An exposed strand edge poses a twofold chemical problem: its backbone needs hydrogen-bond partners, while the aromatic, aliphatic and charged side chains around it need a complementary surface. The target here, a putative snRNP Sm-like protein, presents such a site to a 94-residue minibinder.

Target sequence: MGDQNRRPFDVLNEAKDGRVLVTLKGYGDEEKQVSGELQAFDKHLNIWLEDARVTGEDGQTDYGQLFVRGDNVLFVSPE

Starting binder sequence: NNSKKDIYAHPNPNKDISAKEFVKVFKKSGIDNVDLEELDKEILKPMLRTFRRFLKELRKFLKEGKVSKKEIKEIKKIIKIVKKLIKEIEKLLQ

Backbone model:
């Protein structure tokens, strides 16, 4: 019965100690994604990642550590 | 009033980086402009650990004497900022 809605916060809870893919709000048609090892998050979707990779229109950039503001999170998926 | 950023990339204290690179990345990160009161303890705790490691690394740069006079000035400014952030986070975690 019924599909379970997957909210970003619920995905983050399930992904403890794993990698996540975070889709960010974009301008126009551009979409930016960030992946990394989930180190911490809160109920406002502020997210702390390690070994992160940002993927955008111009390719990929790796970062050792990354803080993502919750205001900019569109949704979260396991990766 | 700087624009809010989607992402704050900051120095990785677990990797060898030069004082010059640390200063460059820290200044561009804007991490000191994040409103700490909006963050839950789950974010504040790893942030506190990271800032404490920043402080250790910054002091190490000064002790080793491998930094220019310009870099010393910038490092001391960043130490003041990081100390303030640490104190603020510690209060929020009480």
């Amino acid at each position: 019965m019924g599909d379970q809605n997957r909210r970003p916060f619920d995905v983050l809870n399930e992904a403890k100690d794993g990698r996540v893919l975070v889709t960010l709000k974009g301008y126009g048609d551009e979409e930016k994604q960030v992946s990394g090892e989930l180190q911490a998050f809160d109920k406002h979707l502020n997210i702390w990642l390690e070994d992160a990779r940002v993927t955008g229109e111009d390719g990929q950039t790796d970062y050792g550590q990354l803080f993502v503001r919750g205001d900019n999170v569109l949704f979260v998926s396991p990766e | 009033n700087n624009s809010k950023k989607d992402i704050y990339a900051h120095p990785n204290p677990n990797k060898d980086i030069s004082a010059k690179e640390f200063v460059k990345v820290f200044k561009k990160s804007g991490i000191d402009n994040v409103d700490l009161e909006e963050l839950d303890k789950e974010i504040l705790k790893p942030m506190l650990r990271t800032f404490r490691r920043f402080l250790k690394e910054l002091r190490k740069f000064l002790k080793e004497g491998k930094v220019s006079k310009k870099e010393i000035k910038e490092i001391k400014k960043i130490i003041k900022i990081v100390k303030k952030l640490i104190k603020e986070i510690e209060k929020l975690l009480q």

All structures, and all gains, losses and unchanged outcomes, are computed estimates rather than measurements.

At the start, the binder's strand, residues 7 to 10, pairs with the target backbone at F67. The start of the binder's second helix lies against target A40, F41, D42, N46 and W48. Each design makes one or more replacements in the incumbent, the best binder so far. Below, target residues are marked as such, and all others belong to the binder.

## Design 1: H10L

H10L gives a far better predicted binder. The strand histidine rested against target W48 and Q65. Leucine stays against the tryptophan and forms a main-chain hydrogen bond with the glutamine, while P11 also bonds to target Q65 and I43 and M47 reach target F67. A nonpolar side chain may seat the strand better beside these aromatic rings. This design becomes the incumbent.

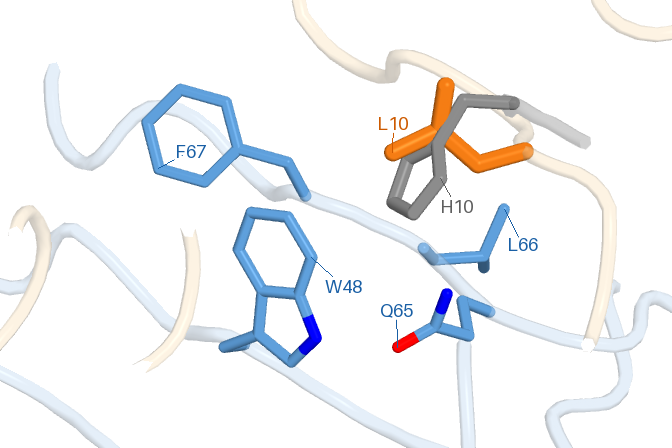
H10L beside target W48 and Q65, with the old side chain gray, the new one orange and target residues blue. The close-ups each come from a single predicted structure, whose polar contacts are dashed; the description keeps to bonds found in a majority of the models.

## Design 2: N12L/I43K

N12L/I43K is predicted to impair binding severely, and no reliable bound arrangement emerges. In the incumbent, loop residue N12 touches target G64, and helical I43 nestles among target A40, F41, D42, N46, I47 and F67. Burying a lysine charge there is plausibly costly, although the replacements are not separated.

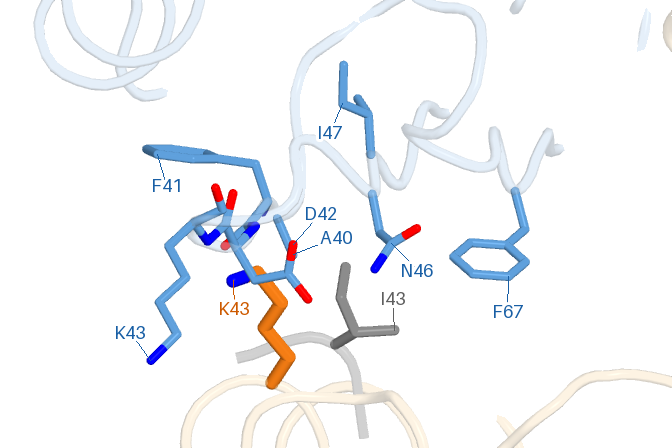
I43K overlaid on the incumbent's pose, among target A40, F41, D42 and N46.

## Design 3: Y8R/I43K

With Y8R/I43K, the design is a far poorer predicted binder and cannot be placed with confidence. It gives up both the isoleucine and the strand tyrosine that lies against target F67 and R69. The recurrence of I43K casts suspicion on the lysine, but arginine may contribute.

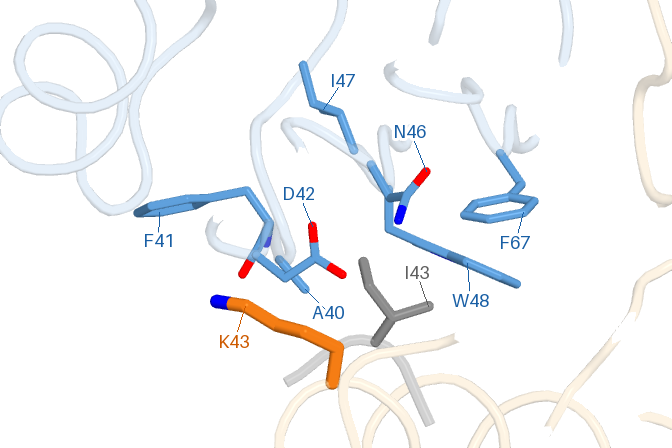
I43K superimposed on the incumbent's pose, near target I47, W48 and F67.

## Design 4: D40K/E42H

D40K/E42H greatly impairs predicted binding. Loop residue D40 sits against target D42 despite their like charges, and helical E42 only grazes target residues 40 to 42. Reversing the charge looks attractive, yet no dependable complex results. The contacts do not explain why.

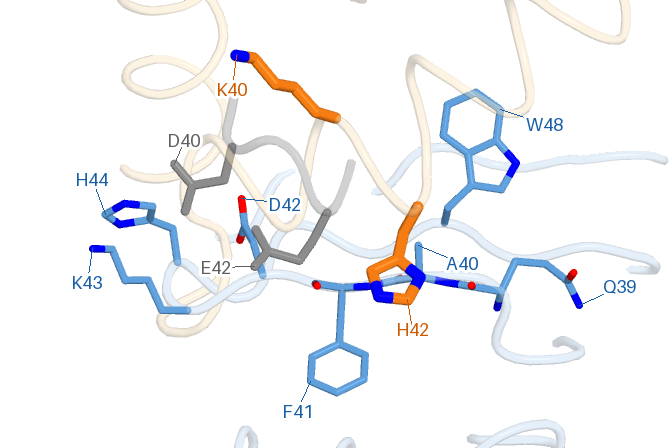
D40K/E42H laid onto the incumbent's pose, near target D42, K43 and H44.

## Design 5: I7T

I7T leaves predicted binding about the same. The strand isoleucine contacts target L24, V34 and L66, whereas threonine contacts target L66 and V68. Its similar branched shape may preserve enough packing despite the hydroxyl. The incumbent keeps I7.

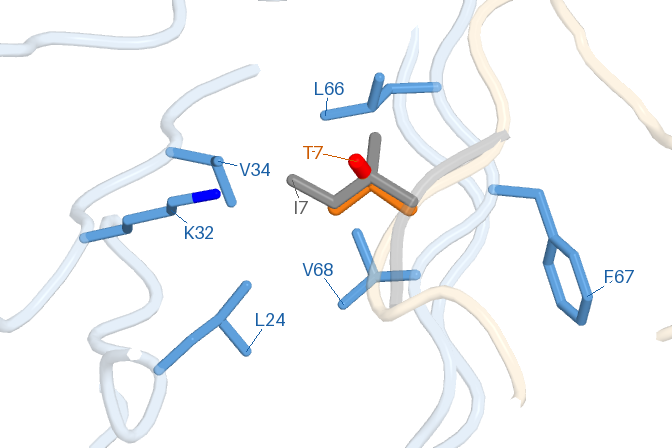
I7T with target L24, V34, L66 and V68.

## Design 6: P46A

P46A makes no appreciable difference to predicted binding and is not adopted. In the second helix, proline skims target A40, while alanine meets target W48. L10 gains a backbone hydrogen bond with target G64, but P11 loses its bond to target Q65 and M47 leaves target F67, so the changes may cancel.

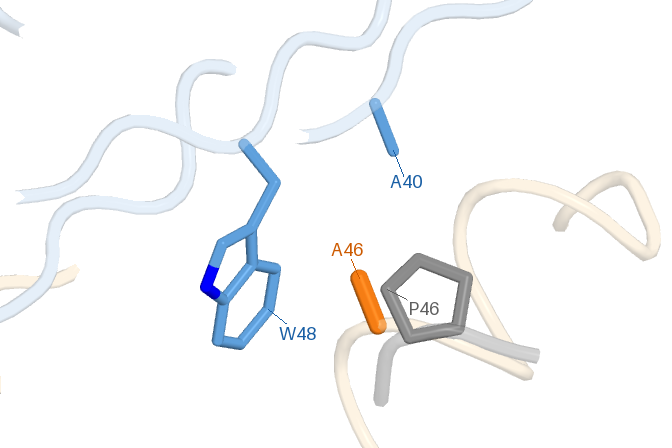
P46A beside target A40 and W48.

## Design 7: V25I

V25I yields neither a better nor a poorer predicted binder. In this background, neither side chain makes lasting contact with the target from the first helix, which may be why the extra methylene matters little. V25 stays.

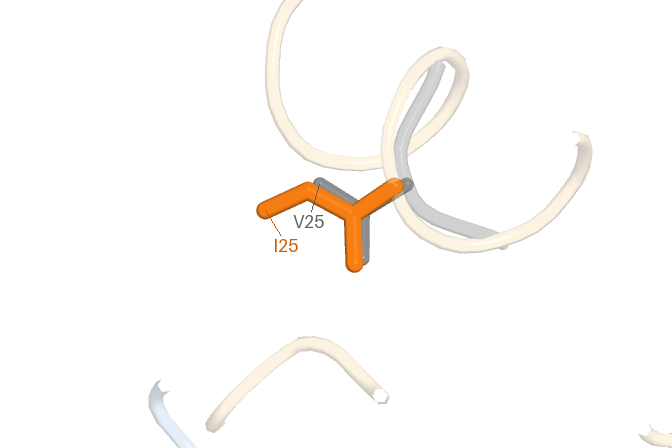
V25I, with no target residue near enough to draw.

## Design 8: Y8R

Y8R alone is predicted to impair binding. Arginine keeps the backbone pairing and packing with target F67 but loses tyrosine's contact with target R69, whose positive charge may repel it. I43 and M47 also lose contact with target F67. The setback is milder than in design 3, suggesting that I43K adds damage there.

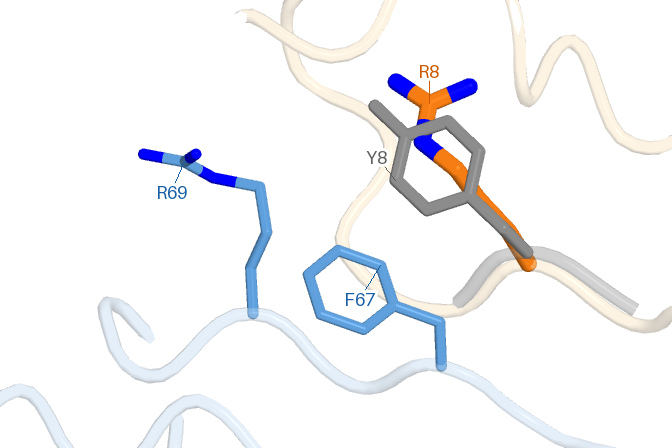
Y8R next to target F67 and R69.

## Design 9: P11N

Predicted binding is essentially unchanged by P11N, and proline is retained. Both residues hydrogen-bond to target Q65 through the backbone of this loop position, an interaction that apparently depends little on which side chain is present.

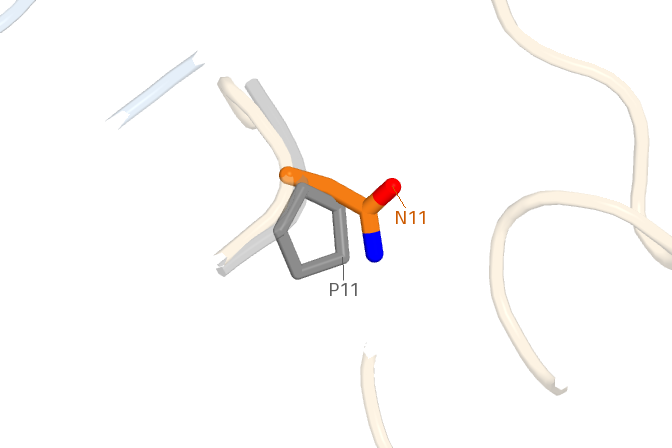
P11N, with no target residue within drawing range.

## Design 10: L10F/N12F

The L10F/N12F design is a poorer predicted binder. F10 lies against target W48 and Q65 and adds backbone pairing with target G64, which F12 touches as asparagine did. P11 loses its bond to target Q65. The rings may fit awkwardly despite the added contacts, but neither can be blamed individually.

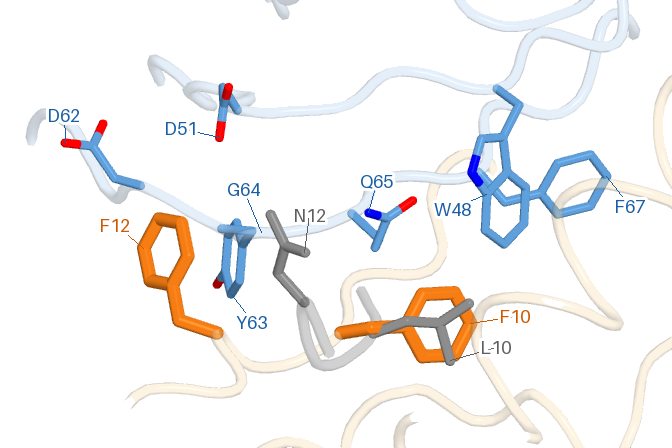
L10F/N12F with target W48, Y63, G64 and Q65.

## Design 11: P46A/T50G

P46A/T50G is predicted to improve binding. Helical T50 leaned on target W48 and hydrogen-bonded to target Q65; glycine bonds to that glutamine through its backbone. A46 settles against target Q39 and W48, and A9 reaches target L66. L10 pairs with target G64 but leaves target W48, and a salt bridge between E38 and target R69 is lost.

Because P46A alone is neutral, the gain appears to need T50G, by itself or together with alanine. Smaller residues may let the helix approach more closely. Both replacements join H10L in the new incumbent.

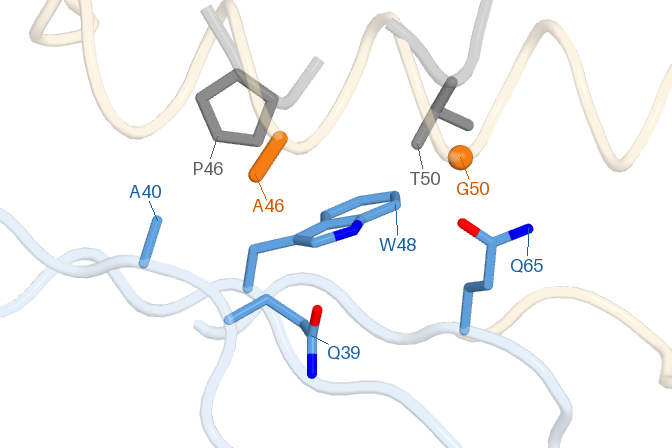
P46A/T50G with target Q39, A40, W48 and Q65.

## Design 12: A9F/V25I

A9F/V25I produces a far poorer predicted binder. Phenylalanine keeps alanine's contacts with target Y63 and L66 and reaches target V54, which I7 relinquishes. The backbone bond from L10 to target G64 disappears, suggesting that the ring displaces the strand. However, V25 touches target Y63 in this incumbent and I25 does not, so the earlier neutrality of V25I may not carry over.

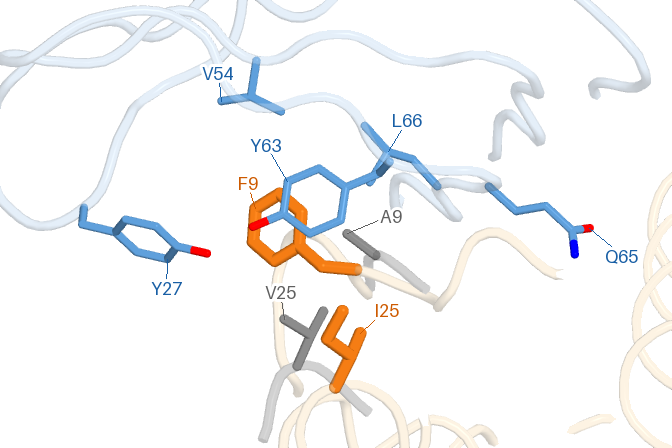
A9F/V25I near target V54, Y63 and L66.

## Design 13: L10M/F54H

L10M/F54H is a comparable predicted binder, and the incumbent stands. Methionine preserves the strand pairing and adds contact with target W48 and L66. In the second helix, histidine hydrogen-bonds to target Q65, which F54 scarcely reached. Losing the G50 bond to that glutamine and the A9 contact with target L66 may offset these gains.

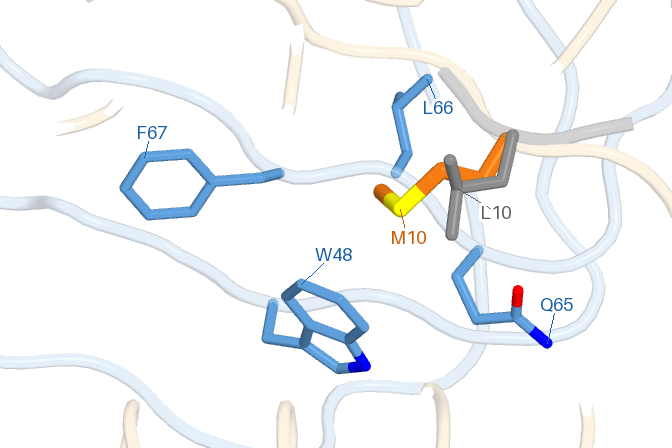
L10M among target W48, Q65, L66 and F67.

## Design 14: A46V

A46V impairs predicted binding. Valine adds target A40 to alanine's contacts with target Q39 and W48, but farther along the helix G50 loses its bond to target Q65 and F51 leaves target W48. The branched side chain may prop the helix away from the surface.

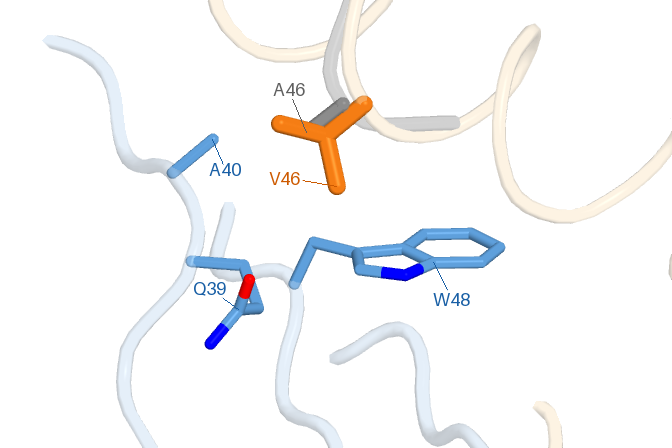
A46V against target Q39, A40 and W48.

## Design 15: D6Y

D6Y makes a poorer predicted binder. In the loop before the strand, aspartate hydrogen-bonds to target N72 and pairs with the backbone of target R69. Tyrosine keeps the pairing and touches target Y27 and N72, but forfeits the bond to the asparagine. Neither this packing nor a new salt bridge from K4 to target D71 seems to compensate.

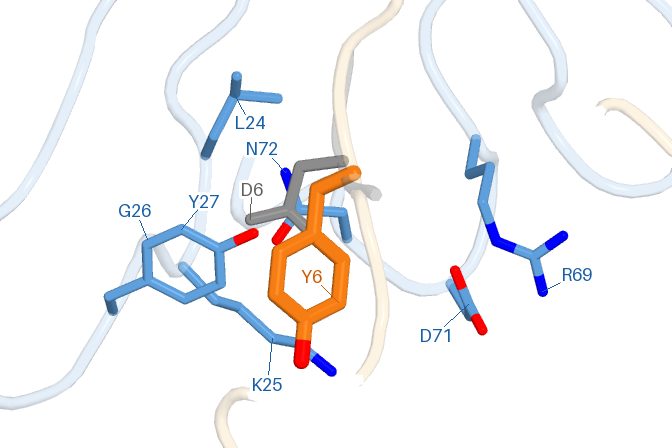
D6Y near target Y27, R69, D71 and N72.

## Design 16: D6Q/Y8W

D6Q/Y8W is predicted to impair binding sharply. Glutamine retains aspartate's interactions and adds contacts with target L24 and the backbone of target K25, while tryptophan keeps tyrosine's partners, target F67 and R69. The contacts leave the loss unexplained; the missing charge, the larger ring or both could be responsible.

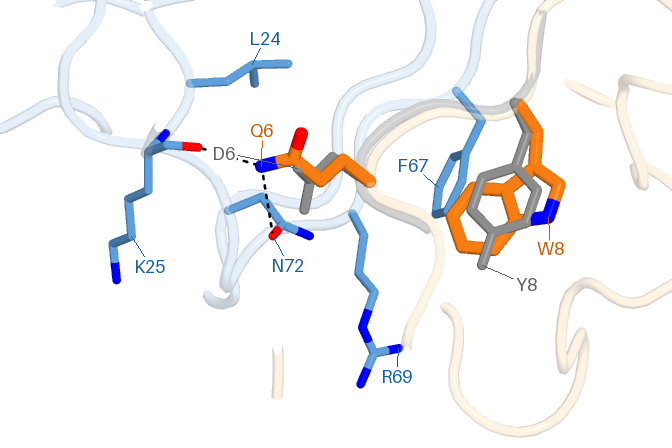
D6Q/Y8W with target L24, K25, F67, R69 and N72.

## Design 17: A9V

A9V results in a poorer predicted binder. Valine meets target Y63 and L66 just as alanine does, while elsewhere L39 loses contact with target N46. Together with design 12, this suggests that there is little room for bulk at this strand position.

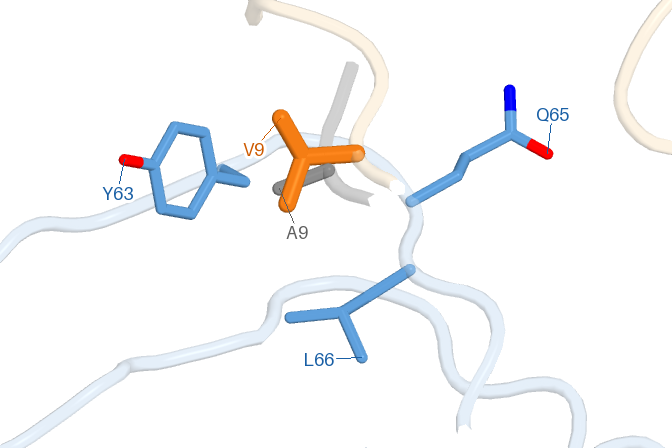
A9V beside target Y63, Q65 and L66.

## Design 18: D6E

D6E has little effect on predicted binding and is not carried forward. Glutamate keeps the backbone pairing with target R69 and trades the hydrogen bond to target N72 for a salt bridge with target K32. Set against the tyrosine and glutamine designs, this hints that negative charge matters more here than that particular hydrogen bond.

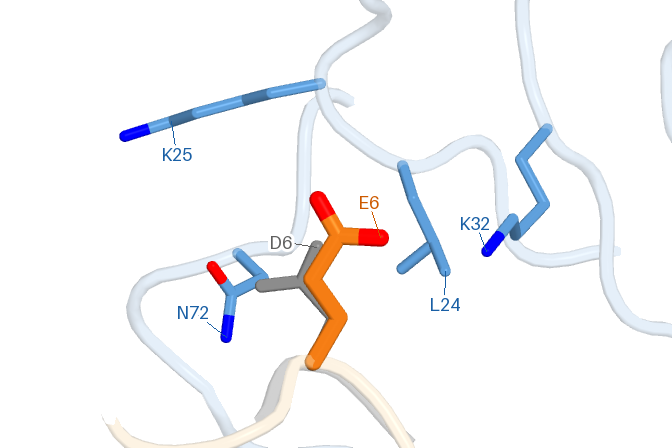
D6E near target K25, K32 and N72.

## The resulting binder and the target's preferences

The best design overall is design 11, carrying H10L/P46A/T50G. It is a far better predicted binder than the start, with a confidently modelled interface.

Final binder sequence: NNSKKDIYALPNPNKDISAKEFVKVFKKSGIDNVDLEELDKEILKAMLRGFRRFLKELRKFLKEGKVSKKEIKEIKKIIKIVKKLIKEIEKLLQ

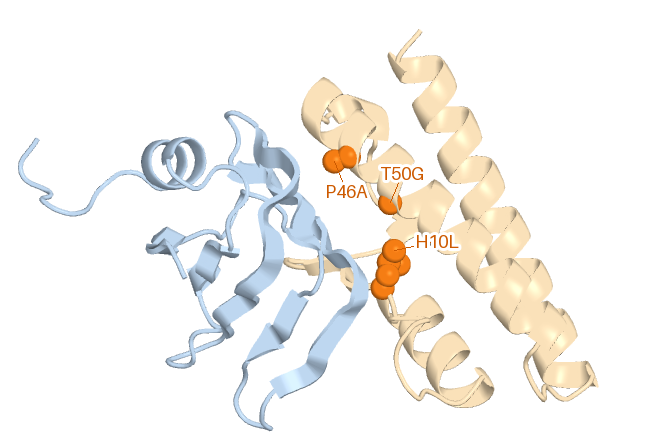
The final complex, with the target pale blue, the binder pale orange and side chains that differ from the start as orange spheres.

The predictions favor a binder whose backbone at positions 6, 8 and 10 pairs with target R69, F67, Q65 and G64. Along this stretch they prefer an acidic residue at 6, tyrosine at 8, a small alanine at 9 and leucine at 10, where methionine also appears tolerated. Position 7 accepts isoleucine or threonine. On the second helix, they favor hydrophobic I43 in the patch around target F41 and I47, with alanine at 46 and glycine at 50 together facing target W48 and Q65.

They disfavor arginine at 8, tyrosine at 6 and valine at 9 or 46. Paired replacements also argue, less directly, against lysine at 43, added aromatic bulk along the strand, and removing the acids at 40 and 42 together. Close fit appears to serve this site better than extra contacts made by larger side chains.